The surface covered by this antibody Fv included an exposed strand, the loops on either side of it and a neighbouring helix. It belonged to a bacterial DUF370 domain-containing protein. All structures and binding effects here were predicted by computation, not measured.

The target sequence: MYLHLGNNYVIKNSEIIGIFDIRNKRTNLYRLFLKPQLGTSKVLDLTDAYPPASCIVTSDKIILSGISSKTLMNR

The starting design: VH: QVQLVQSGAEVKKPGASVKVSCKASGYDFLGYFIHWVRQAPGQGLEWMGRIHPPEIPSKYAPRLQDRVTMTRDTSTSTVYMELSSLRSEDTAVYYCARRGWDESWSKDVWGQGTTVTVSS VL: DVVMTQSPLSLPVTLGQPASISCKSSQSLVHSDGYTFLNWFQQRPGQSPRRLIYKVSDRDSGVPDRFSGSGSGTDFTLKISRVEAEDVGVYYCMQHYDFPWTFGQGTRLEIK

Modelled complex:
């Protein structure tokens, strides 16, 4: 029902469009989709103790998490 | 360009409170942590705490948690640090900062500092 | 709290000579995935702090290659291969492994 994204932040699974690994910055996902949006109102950066490992895309937000996409998908 | 601009210098008496502002521009600040760090005259840096979007609780240094409150005003893109029950040892320059990881994610950015002087 | 201890606290250096600053943490700063949570900051006279080095050894954009960081676990070093006049200031190590984040006492670098 809910997915924990770190820092006690939770989101309904129904709001999730996709969960992506963002550690490889040579990908089109990072370069063409994510990088242009950094610092805009679309981005919610939850990275606190760990550097960005995954992004969670919803209809209105791109959420950056220090939790890997593999770990998030196994929760 | 990303900037953090702080309010001006303050002079306070012991026992009073001070509220320092930090206005963000060049990015949407609600999506990112802002940290507060202070520096007493001739001394090192002390982390005070950090604030993030409303659904994430602020985190404060244990030494200060009883006296510090961090808030935000979304309409002005501004965060505030309030320190109460001021003592002479609270005389310091107070900085706000956005922590970056590396240049690929976000830039490490510091405000210009706000001098707070606590004296009788 | 993680205690960060720097030495020396005062470092007079002749222009063009190397400088070395030590930083020790009271506990390991290494996460199980290998990430080490140690940064170095420079504060020039009258200025806000500026990050120089993150993740022990990675230089921020615009930081000259005469600055280098090294170390592991609890022992870290910042080196300046050839000190220039613009390097005058105070240097801090900082850990962000655990809250509260803590800084070393600072090392004041001066040209003698």
């Amino acid at each position: 029902m809910y997915l924990h994204l770190g820092n006690n932040y939770v989101i309904k699974n129904s709001e999730i469009i996709g969960i992506f690994d963002i550690r490889n910055k040579r990908t089109n996902l990072y370069r063409l989709f994510l990088k242009p949006q950094l610092g805009t109102s679309k981005v919610l950066d939850l990275t606190d103790a760990y550097p960005p490992a995954s992004c969670i895309v919803t209809s209105d937000k791109i959420i950056l998490s220090g939790i890997s996409s593999k770990t998030l998908m196994n929760r | 360009q990303v900037q953090l601009v702080q309010s001006g210098a303050e002079v306070k008496k012991p026992g009073a409170s001070v509220k320092v502002s930090c206005k963000a521009s060049g990015y949407d600040f609600l999506g990112y942590f802002i940290h507060w760090v202070r520096q007493a005259p001739g001394q090192g840096l002390e982390w005070m705490g950090r604030i993030h979007p409303p659904e994430i609780p602020s985190k404060y240094a244990p030494r200060l948690q009883d006296r510090v409150t961090m808030t935000r005003d979304t309409s002005t893109s501004t965060v505030y640090m309030e320190l109460s029950s001021l003592r002479s040892e609270d005389t310091a320059v107070y900085y706000c900062a956005r922590r970056g990881w590396d240049e690929s994610w976000s830039k490490d950015v510091w405000g210009q500092g706000t001098t707070v002087t606590v004296s009788s | 709290d993680v205690v960060m201890t720097q030495s020396p606290l005062s470092l007079p250096v002749t222009l063009g000579q190397p400088a070395s600053i030590s930083c020790k943490s009271s506990q390991s700063l290494v996460h199980s995935d290998g990430y080490t949570f140690l940064n170095w900051f420079q504060q020039r006279p009258g200025q806000s702090p500026r990050r120089l080095i993150y993740k022990v050894s990675d230089r921020d954009s615009g930081v000259p290659d005469r600055f280098s960081g090294s170390g592991s676990g609890t022992d870290f070093t910042l080196k300046i291969s050839r000190v220039e006049a613009e390097d005058v200031g105070v240097y801090y190590c900082m850990q962000h492994y655990d809250f509260p984040w803590t800084f070393g006492q600072g090392t004041r670098l001066e040209i003698k």

Numbering is sequential along each chain. Antibody residues carry HC (heavy chain) or LC (light chain), and unmarked residues are the target's. Each mutant was compared with its parent, the best design so far.

HC H52L + HC W101S was predicted to destabilize the complex. HC His52 had hydrogen-bonded to the Asp45 backbone, and HC Trp101 had covered the loop from Thr47 to Pro52. Without them, no reliable binding arrangement emerged.

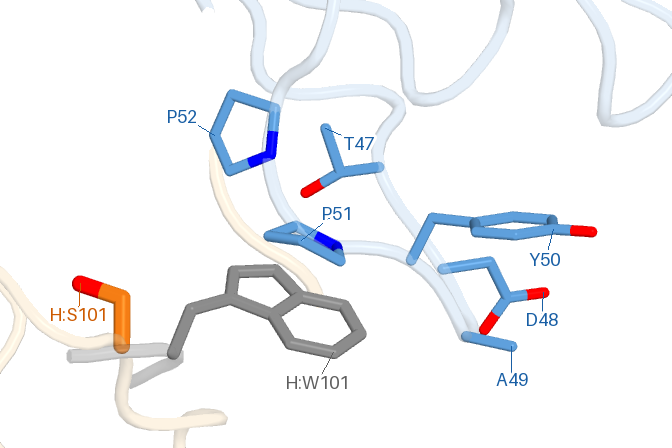
HC W101S near Thr47 to Pro52, with the old side chain gray, the new orange and target residues blue. These views use one predicted model apiece and draw its polar contacts as dashes; the text goes by what most predictions agree on, which may be fewer bonds.

HC F33W + HC W101T + LC F99Y came out behind in the prediction and could not be placed confidently. Threonine may have covered too little of that loop, or tryptophan may have crowded HC Phe33's site against Leu46 to Asp48.

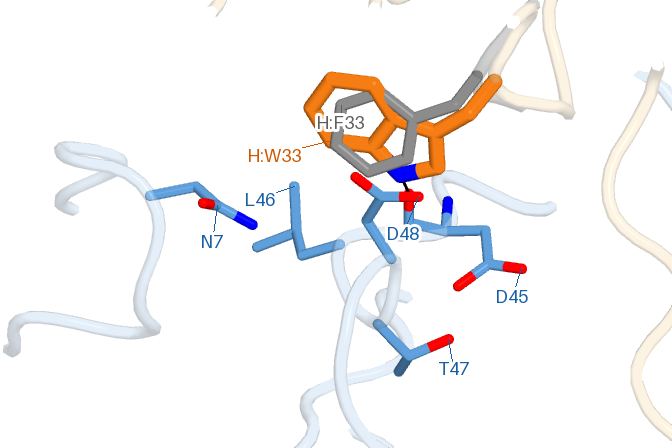
HC F33W beside Leu46, Thr47 and Asp48.

HC P54Q + HC W101I + LC D33R was predicted to boost binding and became the parent. HC Gln54 reached Leu44, HC Ile101 packed against Asp45 and Pro52, and HC Arg99 gained a hydrogen bond to Thr47. Together these apparently outweighed placing LC Arg33 near the similarly charged Arg23.

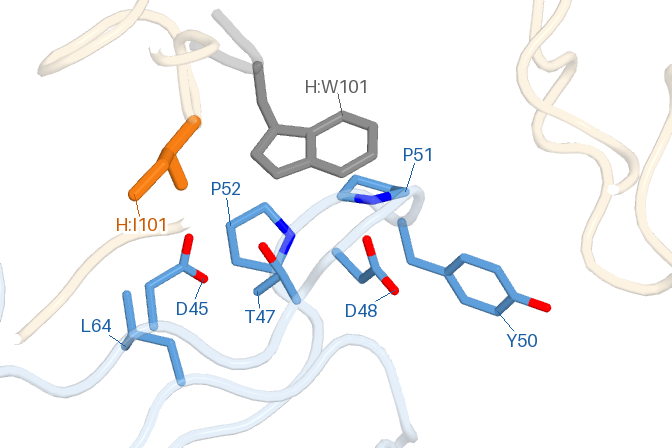
HC W101I among Asp45, Thr47 and Pro52.

With HC K59R + HC I101N, predicted binding was weaker. HC position 59 made little contact either way, while the polar asparagine only grazed Asp45 and Pro52, suggesting that isoleucine's nonpolar packing had been useful.

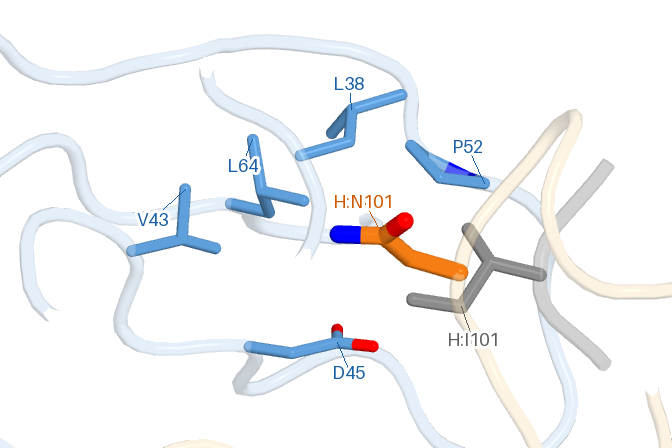
HC I101N near Leu38, Asp45 and Pro52.

HC G31K + HC D102M was predicted to diminish binding sharply, leaving no dependable pose. HC Gly31 had bonded backbone to backbone with Asp45, where a side chain might not fit. Methionine also could not keep HC Asp102's salt bridge to Lys25.

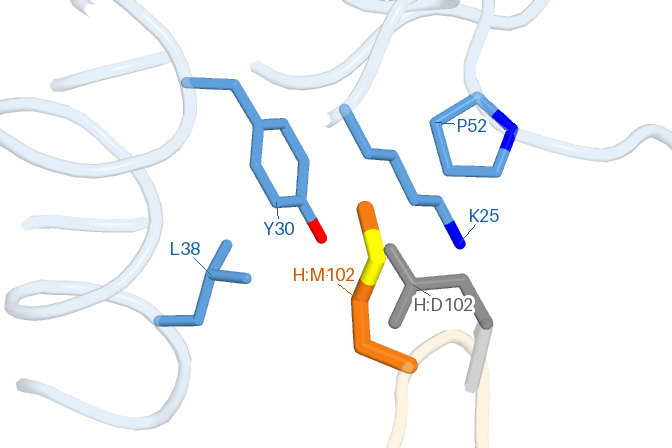
HC D102M beside Lys25 and Tyr30.

HC Y32G + HC R99Y + HC S104G was inferior by the score. The glycines gave up hydrogen bonds to Gly39 and Tyr30. HC Tyr99 rested on Ala49, probably a poor exchange for arginine's bonds to Thr47 and the loop backbone.

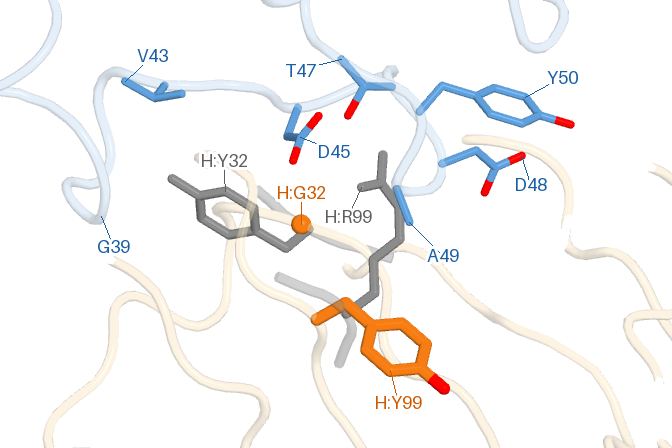
HC Y32G + HC R99Y with Gly39, Asp45 and Thr47 to Tyr50.

Predicted binding weakened with HC I101W + HC D102E. Tryptophan regained its broad loop contact and glutamate kept the Lys25 salt bridge, but HC position 102 lost its bond to Tyr30, and HC Arg99 its bond to Thr47. The extra packing apparently did not compensate.

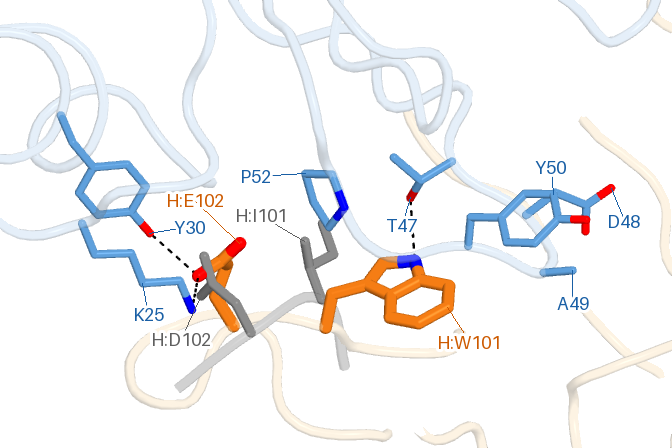
HC I101W + HC D102E near Lys25, Tyr30 and Thr47.

HC G31L + HC H52Y fell far behind in the prediction, with no convincing placement. Both original residues had bonded to the Asp45 backbone, so added bulk plausibly obstructed the approach to the strand.

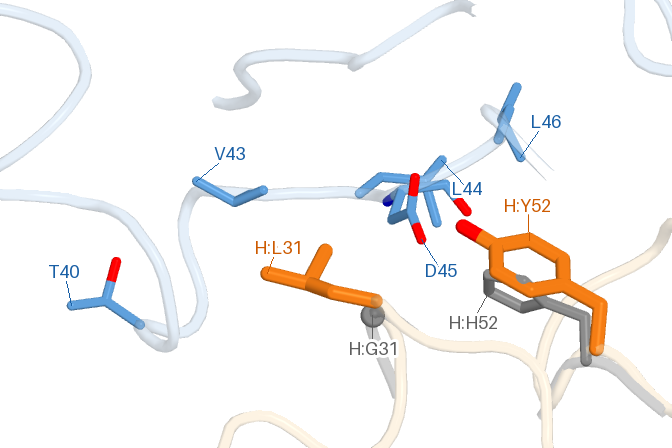
HC G31L + HC H52Y laid onto the parent's pose, beside Val43 to Leu46.

HC G31K + HC F33W + HC I56L was predicted to destabilize the complex greatly, and its geometry was uncertain. Crowding near Asp45 and Leu46 was a possible cause, as was disturbing HC Ile56's packing against Asn7 and Tyr9.

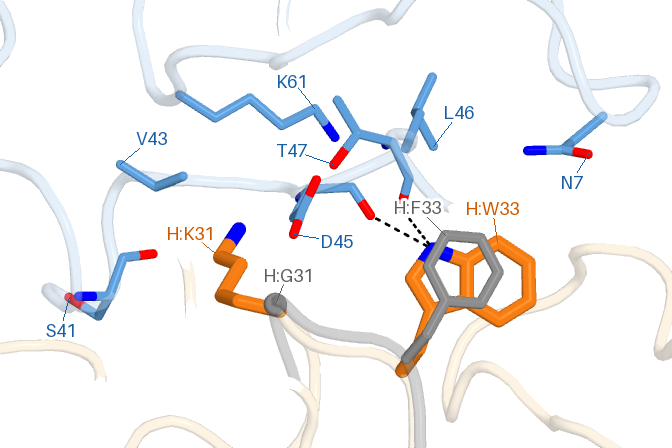
HC G31K + HC F33W near Val43, Asp45 and Leu46.

HC G31L + HC W105L + LC H96N was far inferior by the score. The original residues had engaged Asp45, Leu38 and Ala49, respectively. Losing the glycine was again suspect, but without a trustworthy structure the effects could not be separated.

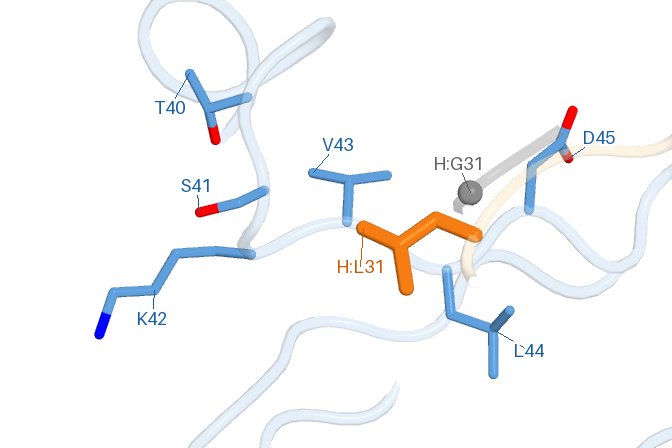
HC G31L alongside Thr40 to Asp45.

HC I101A + HC E103D + HC S104I was predicted to diminish binding. HC Ile104 found packing against Tyr30, Leu38 and Pro52, but the shorter HC Asp103 lost the Lys25 salt bridge. HC Asp28 and HC Tyr32 also lost contacts with Gly39, perhaps adding to the cost.

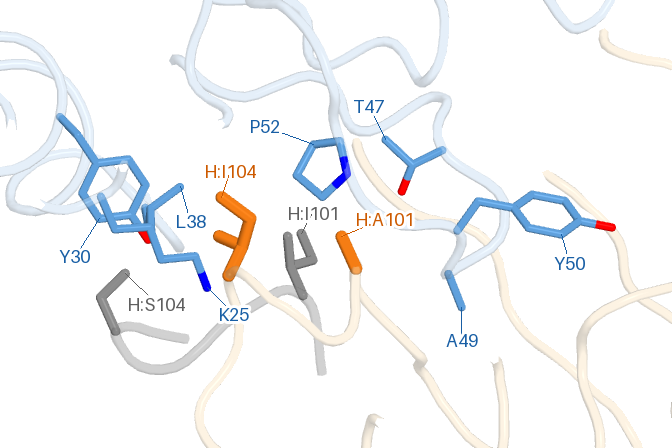
HC S104I + HC I101A near Tyr30, Leu38 and Pro52, with the parent laid onto the new pose.

For HC R99L + LC W101N, predicted binding was much weaker and the pose unresolved. Leucine could not reproduce arginine's hydrogen bonds to Thr47, Asp48 and Tyr50, and asparagine lacked the broad ring that had lain against Ala49.

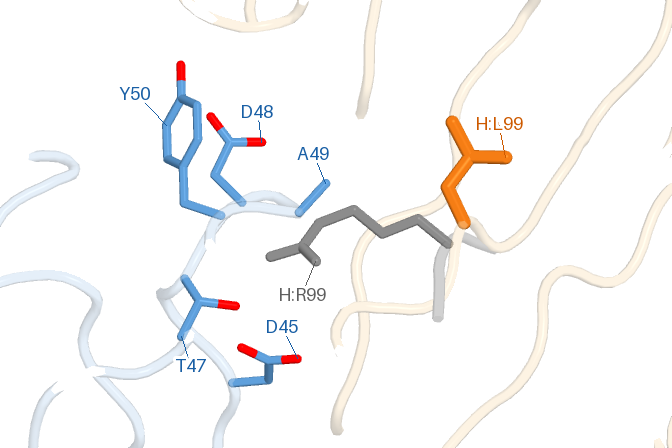
HC R99L facing Asp45 and Thr47 to Tyr50.

HC D102N + LC Y35F + LC F37W came out behind in the prediction. LC Trp37 picked up the Pro51 contact that LC Phe35 dropped. The likelier cost was neutralizing HC Asp102, which removed its Lys25 salt bridge and Tyr30 hydrogen bond.

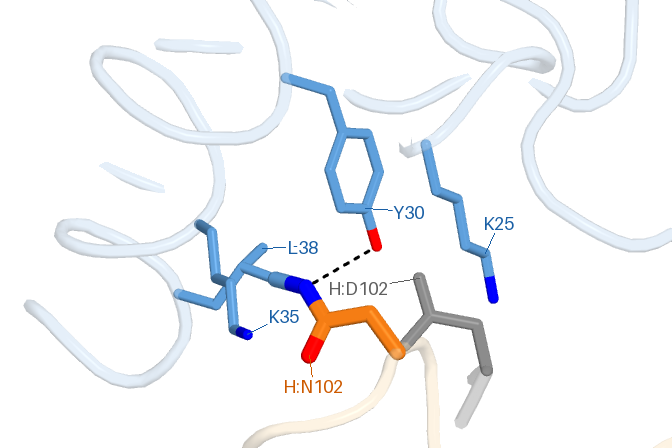
HC D102N near Lys25 and Tyr30.

HC F33Y + LC H96N was predicted to stabilize the complex, and both replacements were carried forward. Tyrosine's added hydroxyl allowed a hydrogen bond to the Asp45 backbone, while LC Asn96 gave up histidine's bond to Ala49. The antibody shifted, gaining contacts with Ser41 but losing hydrogen bonds to Gly39 and the one between HC Gly31 and Asp45.

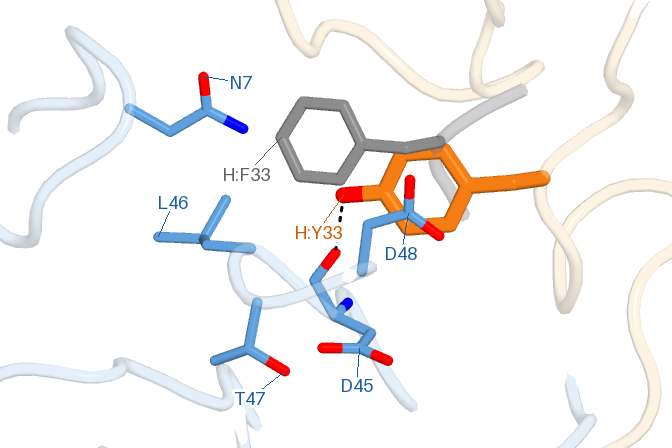
HC F33Y beside Asp45 to Asp48.

HC Q54P + HC R99L was far inferior to this new parent by the score, and yielded no credible pose. HC Gln54 had packed against Leu44 and bonded to Lys61 and the Val43 backbone. Because HC Arg99 had no steady contact in this parent, losing the glutamine was the more visible explanation.

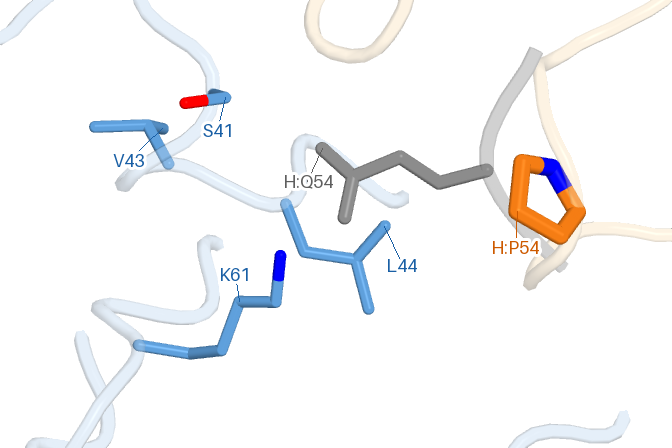
HC Q54P laid onto the parent's pose, near Val43, Leu44 and Lys61.

HC E103R + LC Y35R gave weaker predicted binding. Both arginines sat near Lys25, so a salt bridge gave way to probable repulsion, which a new bond from LC Arg35 to the Ala49 backbone seemingly could not offset.

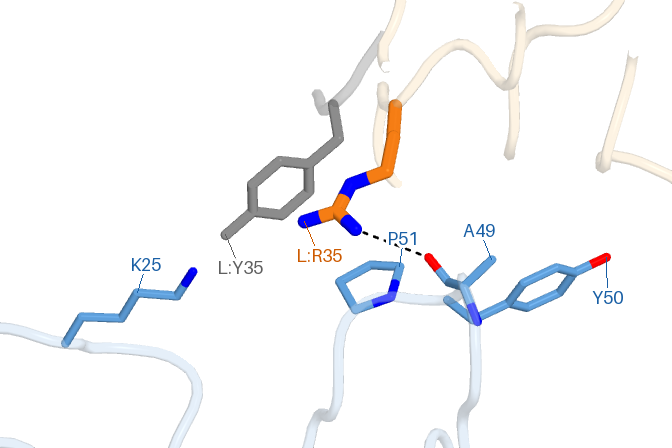
LC Y35R with Lys25, Ala49 and Pro51.

HC Q54Y + HC I56Y + LC H31F was predicted to diminish binding severely, and no clear arrangement was found. The tyrosines may have been too bulky beside Leu44 and Leu46, although LC His31's packing against Tyr50 and Pro51 was also at stake.

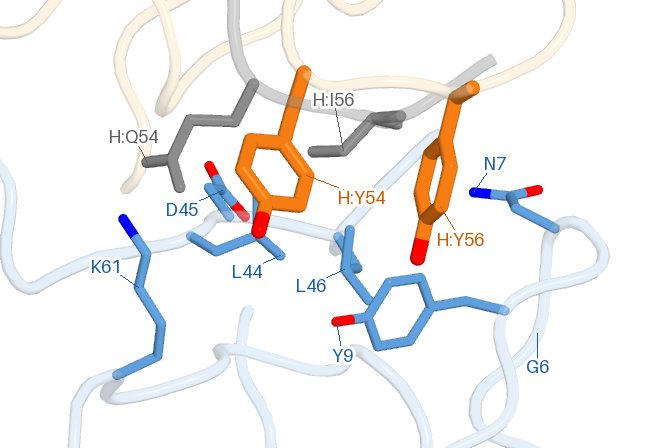
HC Q54Y + HC I56Y near Leu44, Leu46 and Lys61.

LC R33V + LC N96L came out ahead in the prediction and was kept. Valine gave up a hydrogen bond to the Pro51 backbone but still packed against that residue. Leucine settled against Ala49, which asparagine had only brushed, and HC Arg99 joined it there. Nonpolar side chains plausibly suited this alanine and proline patch.

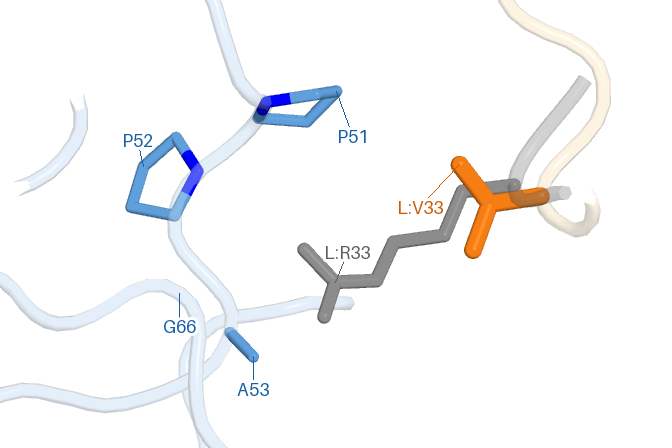
LC R33V beside Pro51, Pro52 and Ala53.

That mutant was the best overall, far superior to the start by the score, with a moderately confident predicted interface. It carried HC F33Y + HC P54Q + HC W101I + LC D33V + LC H96L.

Its sequence: VH: QVQLVQSGAEVKKPGASVKVSCKASGYDFLGYYIHWVRQAPGQGLEWMGRIHPQEIPSKYAPRLQDRVTMTRDTSTSTVYMELSSLRSEDTAVYYCARRGIDESWSKDVWGQGTTVTVSS VL: DVVMTQSPLSLPVTLGQPASISCKSSQSLVHSVGYTFLNWFQQRPGQSPRRLIYKVSDRDSGVPDRFSGSGSGTDFTLKISRVEAEDVGVYYCMQLYDFPWTFGQGTRLEIK

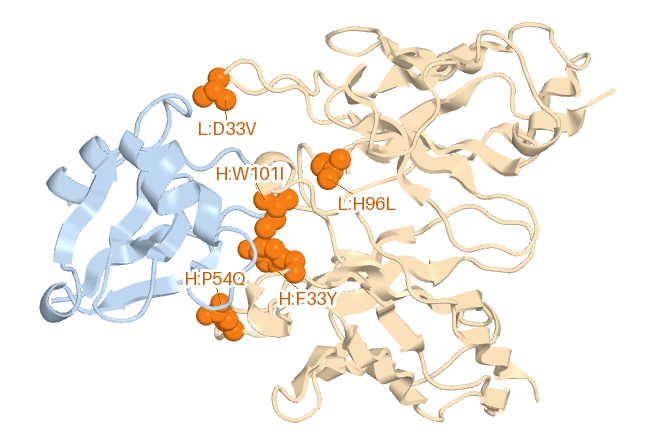
The whole final complex, target pale blue and binder pale orange, with side chains that differ from the start as orange spheres.

What did this target want from a binder? Replacements always came in groups, so individual preferences remained inferences. Along the strand, the predictions favored side chains that both packed and hydrogen-bonded to exposed backbone: HC Tyr33 at Asp45, and HC Gln54 at Val43 and Leu44. On the following loop, they favored nonpolar cover for Ala49 to Pro51 from LC Leu96, LC Val33, LC Phe37 and LC Trp101, with HC Arg50 pairing with Asp48 and HC Arg99 bonding to its backbone. Toward the helix, they favored a medium-sized hydrophobic residue, HC Ile101, against Leu38, and an acid, HC Glu103, within reach of Lys25.

The predictions went against mutants that put positive charge near Lys25, small or polar residues at HC position 101, or larger side chains at HC Gly31. They also disfavored those that removed HC Arg99, or faced the strand with tryptophan at HC position 33 or tyrosines at HC positions 54 and 56.